Side-chain changes in a minibinder against a Lactiplantibacillus pentosus acylglycerol kinase family protein

The target was an acylglycerol kinase family protein from Lactiplantibacillus pentosus, possibly a single domain of it. Its site combined a largely hydrophobic helical surface (L77, L81, M85, F106, L110) with a strand (I95 to Y97), flanking loops and a polar edge at Q122 and N126. All structures and changes in binding were computed, not measured.

Target sequence: MIAEYYIIINELAGSGHGKQVWETIKPILEQRQIHFEYRISEYAGHTIRLAAEYVKTIQRRPNITPVILVVGGDGTLNEALNGIMQVPQQDPIPIAYIPGGSGNDFARGLGMATDPEIALAQVLNNMRPRH

Starting binder sequence: MKKYRLKVRKDEDGNPYFLTDDPKALAKLLRLFKEKGKGEGISIEDDEDDPDVVYIDFELDDEQ

The two are predicted to dock like this:
Amino acid sequence: MIAEYYIIINELAGSGHGKQVWETIKPILEQRQIHFEYRISEYAGHTIRLAAEYVKTIQRRPNITPVILVVGGDGTLNEALNGIMQVPQQDPIPIAYIPGGSGNDFARGLGMATDPEIALAQVLNNMRPRH
Amino acid sequence: MKKYRLKVRKDEDGNPYFLTDDPKALAKLLRLFKEKGKGEGISIEDDEDDPDVVYIDFELDDEQ
């Protein structure tokens, strides 16, 4: 299985911290030759539309697993989830999240990484099939 | 109160991370944090058989 990422980024999250996170991880994705495309979320509700459109239009291919990666604050993640849930899925697309907000209280409260390089590595290294 | 379970995985060091195929459970957990301000009432339990799997169990009032 090969993972292909659809990345939704809110660069304005955390008063611009989302942009810094994206600038940190994008070169890593390129250097590791990860298959991805991305969209910049530009206004309230935009992430809902981007996520819903992707789920509505994606065509599944053999040996390819799509992954939605959300970069932004808790509100960005909430919008992405609402968009994803507009479309019932028999085989739900995996969702990953890299915190890009100011406080990142959701990640901190769950004891999950807020360092973007660590968070990205966790997602990339663990998309391989396991038994 | 209704009970929910979000299944996540751990990395090589035992740290949970954000990757899931259950958007509904994740959205509910995120709502809990928004309404309560903290992760109160959350328990984290390892899977009995799969060392890479962790469950986040929580309760949420769906009457709102």

The 64-residue binder initially laid its first helix against the hydrophobic surface, while its second strand and the following loop ran past target Q122, M112 and I95. Below, residues numbered up to 64 belong to the binder and higher numbers to the target.

1. The predicted outcome of N15D for engagement of the target was a loss. In the binder's second strand, asparagine and aspartate alike only grazed target Q122, and binder L26 gained a contact with target L77. These contacts did not explain the loss, although the added negative charge may have been unwelcome. The starting design was kept.

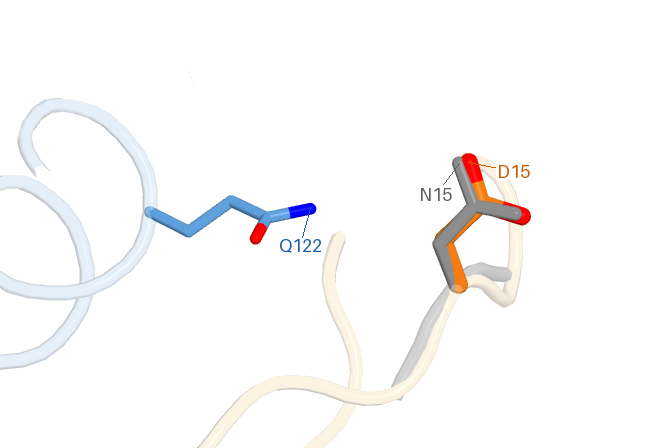
N15D beside target Q122, with the old side chain in gray, the new one in orange and target residues in blue. Each close-up shows one of several predicted models, with close polar atoms joined by dashes; only those that persist from model to model count as bonds in the text.

2. Grafting D21F and A27Q onto the starting design loosened its predicted grip. In the loop before the first helix, F21 rested against target P92 and P94, which aspartate had only brushed. In the helix, Q27 kept alanine's contacts with L81 and M85 and added hydrogen bonds to N78 and N82. However, binder F18 lost Y97 and A107, and P16 lost M112, perhaps outweighing the gains. Neither change was kept.

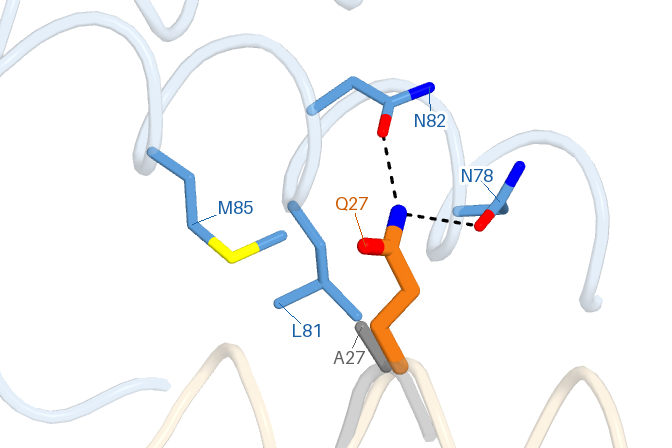
A27Q with target N78, L81, N82 and M85.

3. In the N15K variant, the binder's predicted hold was stronger. Lysine, like asparagine, scarcely reached target Q122, but its neighbors engaged more closely: Y17 hydrogen-bonded to the Q122 backbone and met V123, while F18 formed a backbone hydrogen bond with Y97. The benefit therefore seemed indirect, through better seating of this segment. This became the best design so far.

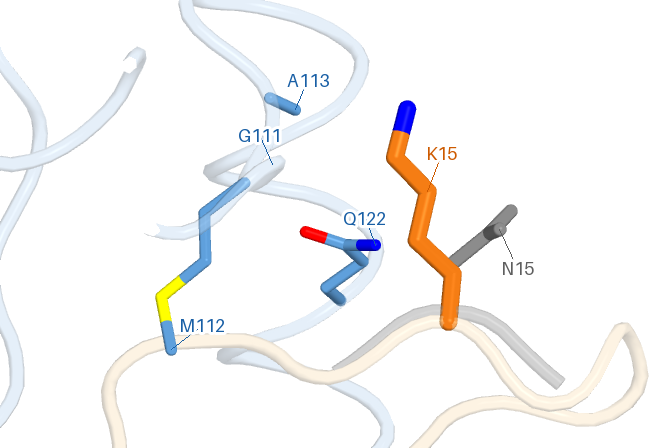
N15K with target G111, M112, A113 and Q122.

4. The outcome of E12P with L26M was a loss in predicted engagement. Loop residue E12 had no steady target contact, and proline merely skimmed N126. In the helix, methionine retained L81 but exchanged F106 for L77, and binder Y17 lost its hydrogen bond to Q122. Either a stiffer loop or a poorer hydrophobic fit could have been responsible, and both changes were dropped.

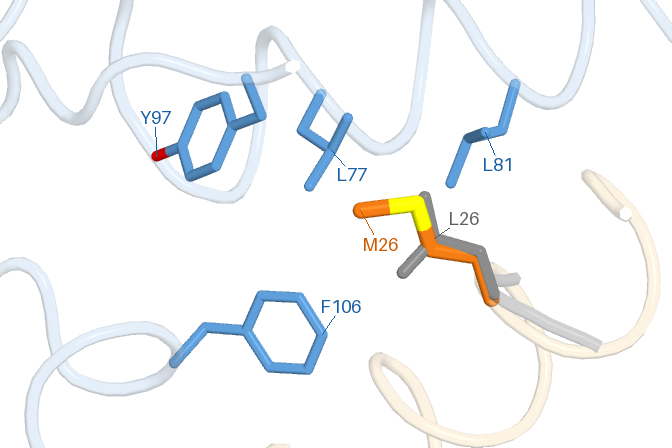
L26M with target L77, L81, Y97 and F106.

5. Adding D21F alone to the best design so far greatly loosened its modelled grip. Aspartate had lain lightly against target P92 and P94, whereas the ring settled against P94 only. The contacts that Y17 and F18 had gained with N15K all disappeared, suggesting that, in this background, the bulky ring unseated the preceding segment for little return. It was not retained.

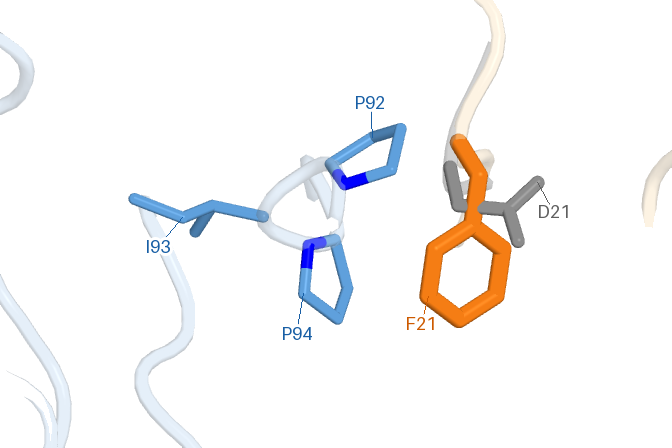
D21F with target P92, I93 and P94.

6. In the F18Y variant, the predicted hold was much weaker. This loop phenylalanine had contacted target Y97, F106, A107, L110 and M112. Tyrosine kept only L110 and M112 and lost the backbone hydrogen bond to Y97. Its hydroxyl was probably hard to accommodate in such nonpolar surroundings, and the change was discarded.

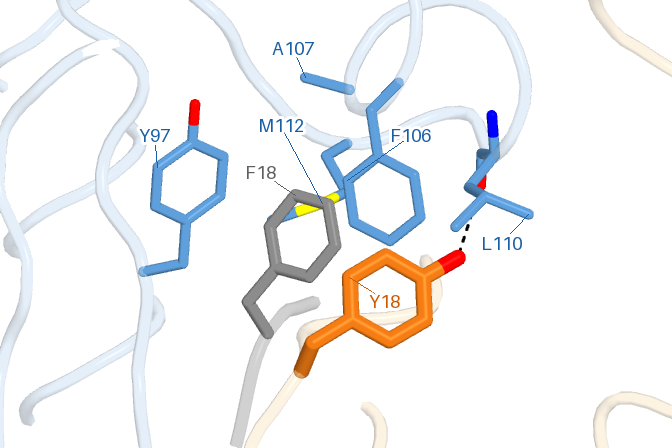
F18Y with target Y97, F106, A107, L110 and M112.

7. The computed outcome of P16M with F33V was a large loss. In the second strand, methionine turned proline's light touch on target M112 into firm contact and made a backbone hydrogen bond with A113. In the helix, valine kept F106 but gave up phenylalanine's contacts with G109 and L110. The Y17 hydrogen bond and a salt bridge from binder D52 to target R130 also vanished. Removing proline may have altered the strand's shape, but the two effects were inseparable, and neither change was kept.

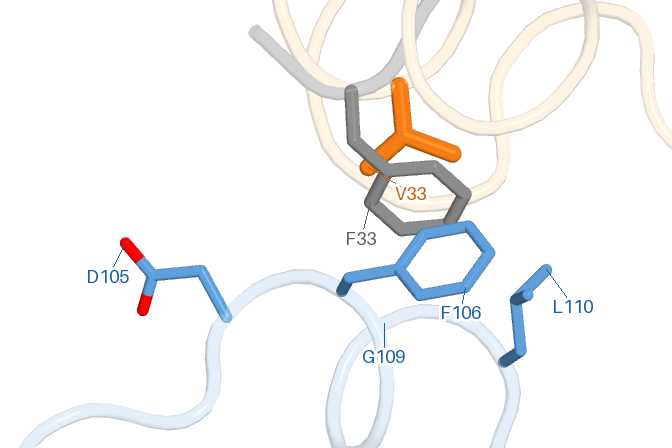
F33V with target D105, F106, G109 and L110.

8. Grafting R9M and F18I onto the best design so far improved its predicted grip. In the first strand, arginine had grazed target N126, and methionine grazed both N126 and R130, possibly relieving repulsion from the latter. Isoleucine stayed against Y97 and M112 but gave up phenylalanine's other contacts, including the backbone hydrogen bond. Unlike tyrosine, it kept the position nonpolar. The contacts did not readily explain the gain, and both changes were carried forward without separate credit.

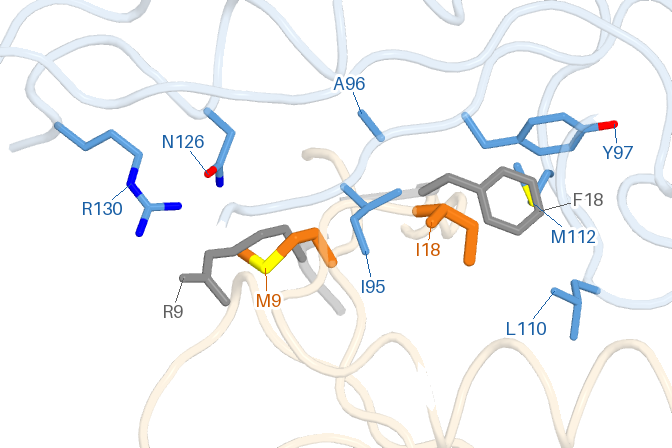
F18I and R9M with target I95, A96, Y97, L110, M112, N126 and R130.

9. In the F33Y and D52S variant, the predicted hold was essentially unchanged. Tyrosine preserved the ring's contacts with target F106, G109 and L110 and added a hydrogen bond to the G109 backbone. Serine, in a binder loop, lost aspartate's salt bridge to R130. The effects may have cancelled, or both may have been small. Neither change was adopted.

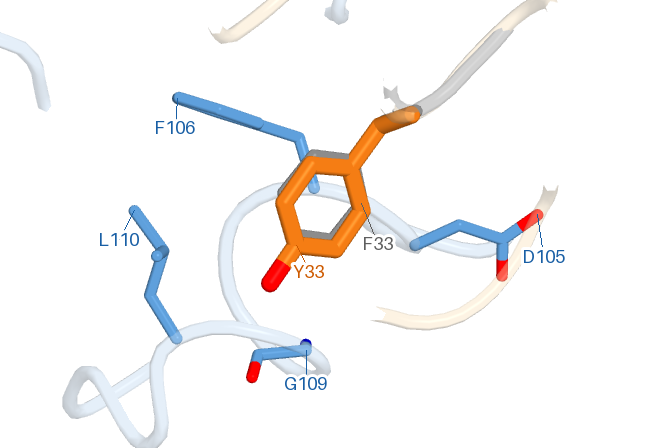
F33Y with target D105, F106, G109 and L110.

10. The outcome of L26Q for predicted engagement was a severe loss. Leucine had sat between target L81 and F106, and with glutamine the binder could no longer be placed reliably. Burying a polar amide in this hydrophobic patch was the likely cost, so leucine stayed.

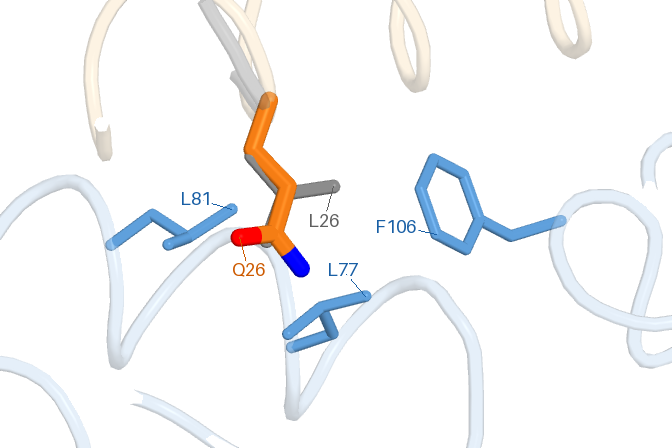
L26Q with target L77, L81 and F106.

11. Introducing K15F and K38S left the modelled grip about the same. K15, which by then rested against target A113, gave way to a ring that only brushed G111 and Q122. In a binder loop, serine removed a positive charge near target R108 but made no steady contact. A positive charge at position 15 thus appeared dispensable, at least in this pairing. Neither change was kept.

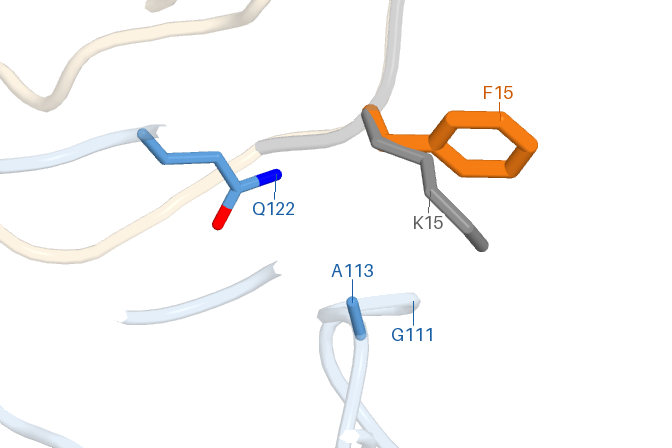
K15F with target G111, A113 and Q122.

12. In the D21F and F33Q variant, the predicted hold was stronger. Where aspartate had skimmed target P92 to P94, the ring now lay among P92, P94, P129, R130 and H131. Binder K7 gained a hydrogen bond to the H131 backbone, and M9 closed against R130. Glutamine at 33 retained F106 but released G109 and L110. Bridging two target loops may have made the ring useful here, with F33Q or the earlier R9M and F18I perhaps permitting that fit. Both changes were carried forward.

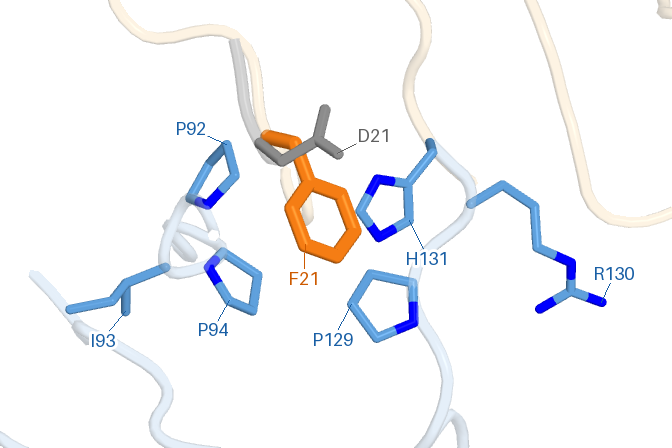
D21F with target P92, I93, P94, P129, R130 and H131.

13. The predicted outcome of the reversions K15N and F21D was a loss. Asparagine gave up target A113 and only grazed Q122. Aspartate lost the ring's contacts with P129 to H131, and binder K7 detached from H131. This was consistent with F21 securing that loop, although the paired reversion could not establish it. K15 and F21 were retained.

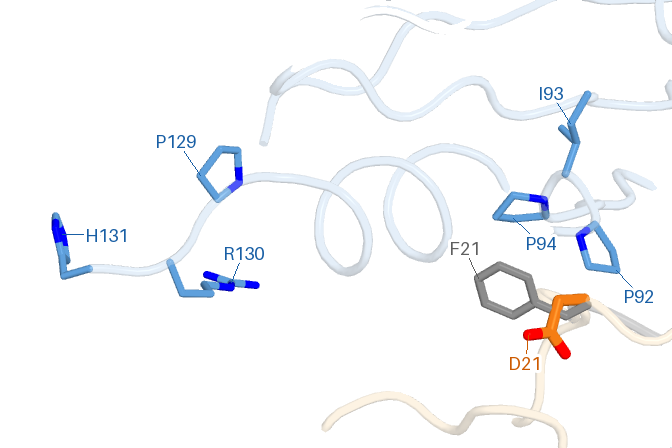
F21D with target P92, I93, P94, P129, R130 and H131.

14. Grafting Y17A and L30E onto the best design so far sharply loosened its predicted grip, leaving no trustworthy model of the complex. Y17 had rested against target Q122 and bonded to its backbone, while helical L30 had contacted L77, N78 and F106. Removing the ring or burying a carboxylate could each have been damaging, and both changes were rejected.

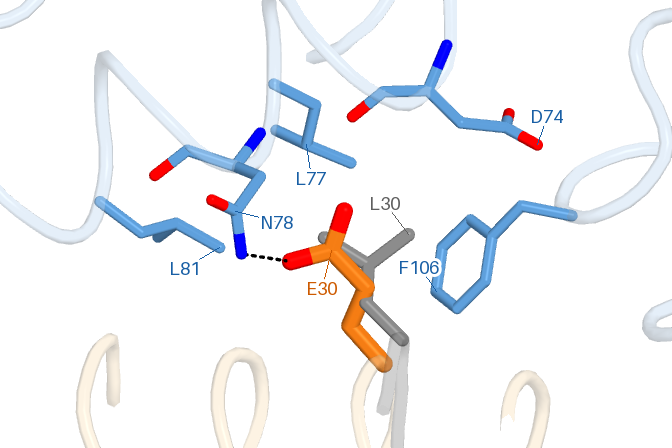
L30E with target D74, L77, N78, L81 and F106.

15. In the Y17F and D52A variant, the predicted hold hardly changed. Phenylalanine lost tyrosine's hydrogen bond but lay against target Q122, V123 and N126, while binder K15 gained a hydrogen bond to Q122. Alanine gave up the salt bridge to R130. Neither the hydroxyl nor the salt bridge therefore seemed essential, though the changes were not adopted.

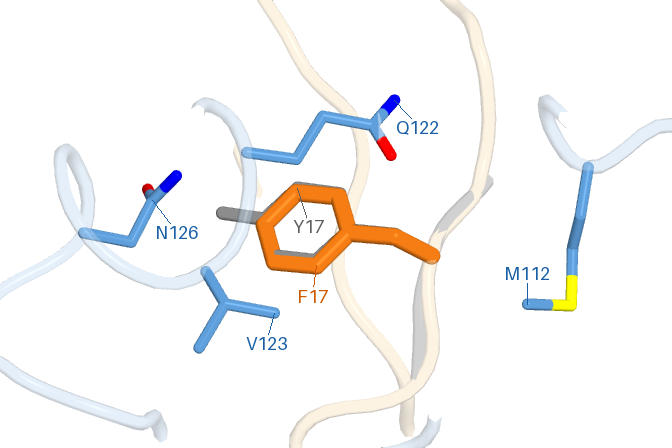
Y17F with target M112, Q122, V123 and N126.

16. The outcome of Y17H with F21Y was a loss in computed engagement. Histidine stayed against target Q122 but moved the hydrogen bond to N126. Y21 kept phenylalanine's contacts and added a hydrogen bond to the P129 backbone, while binder V53 lost R130. The new bonds may not have repaid the cost of removing water from more polar rings, and neither change was kept.

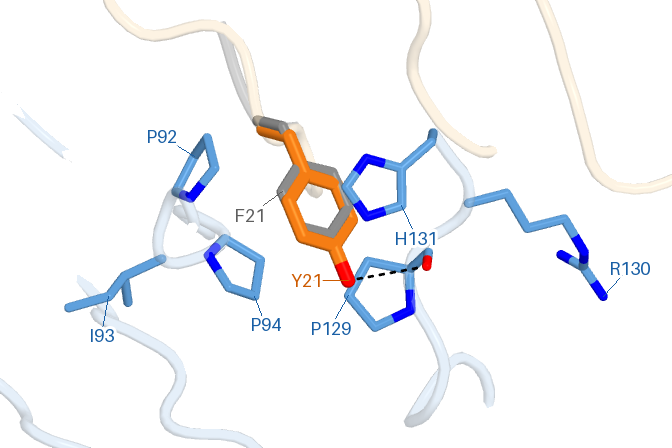
F21Y with target P92, I93, P94, P129, R130 and H131.

The best design overall was variant 12, carrying R9M, N15K, F18I, D21F and F33Q. It was predicted to bind far better than the starting design, with a confidently modelled interface.

Final binder sequence: MKKYRLKVMKDEDGKPYILTFDPKALAKLLRLQKEKGKGEGISIEDDEDDPDVVYIDFELDDEQ

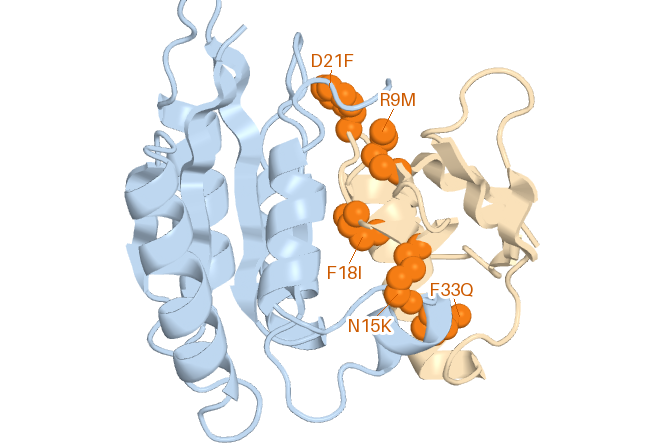
The final complex, with the target in pale blue, the binder in pale orange and side chains that differ from the start as orange spheres.

For this target, the predictions favored a hydrophobic helical face against L77, L81 and F106, with leucine at binder position 26 and, on evidence from a paired change, at 30. Beside it, they favored nonpolar isoleucine or phenylalanine at 18 against target Y97 and M112, and tyrosine or phenylalanine at 17 against Q122. The final model also retained the untested backbone pairing of binder T20 with target I95. Lysine was preferred to asparagine or aspartate at 15. Phenylalanine at 21 was favored only where it reached both the P92 to P94 and P129 to H131 loops, in a design that also carried M9, I18 and Q33. The predictions argued against polar groups in the hydrophobic center, especially glutamine at 26 and tyrosine at 18, and against counting on added hydrogen bonds, which repeatedly appeared without any predicted gain in binding.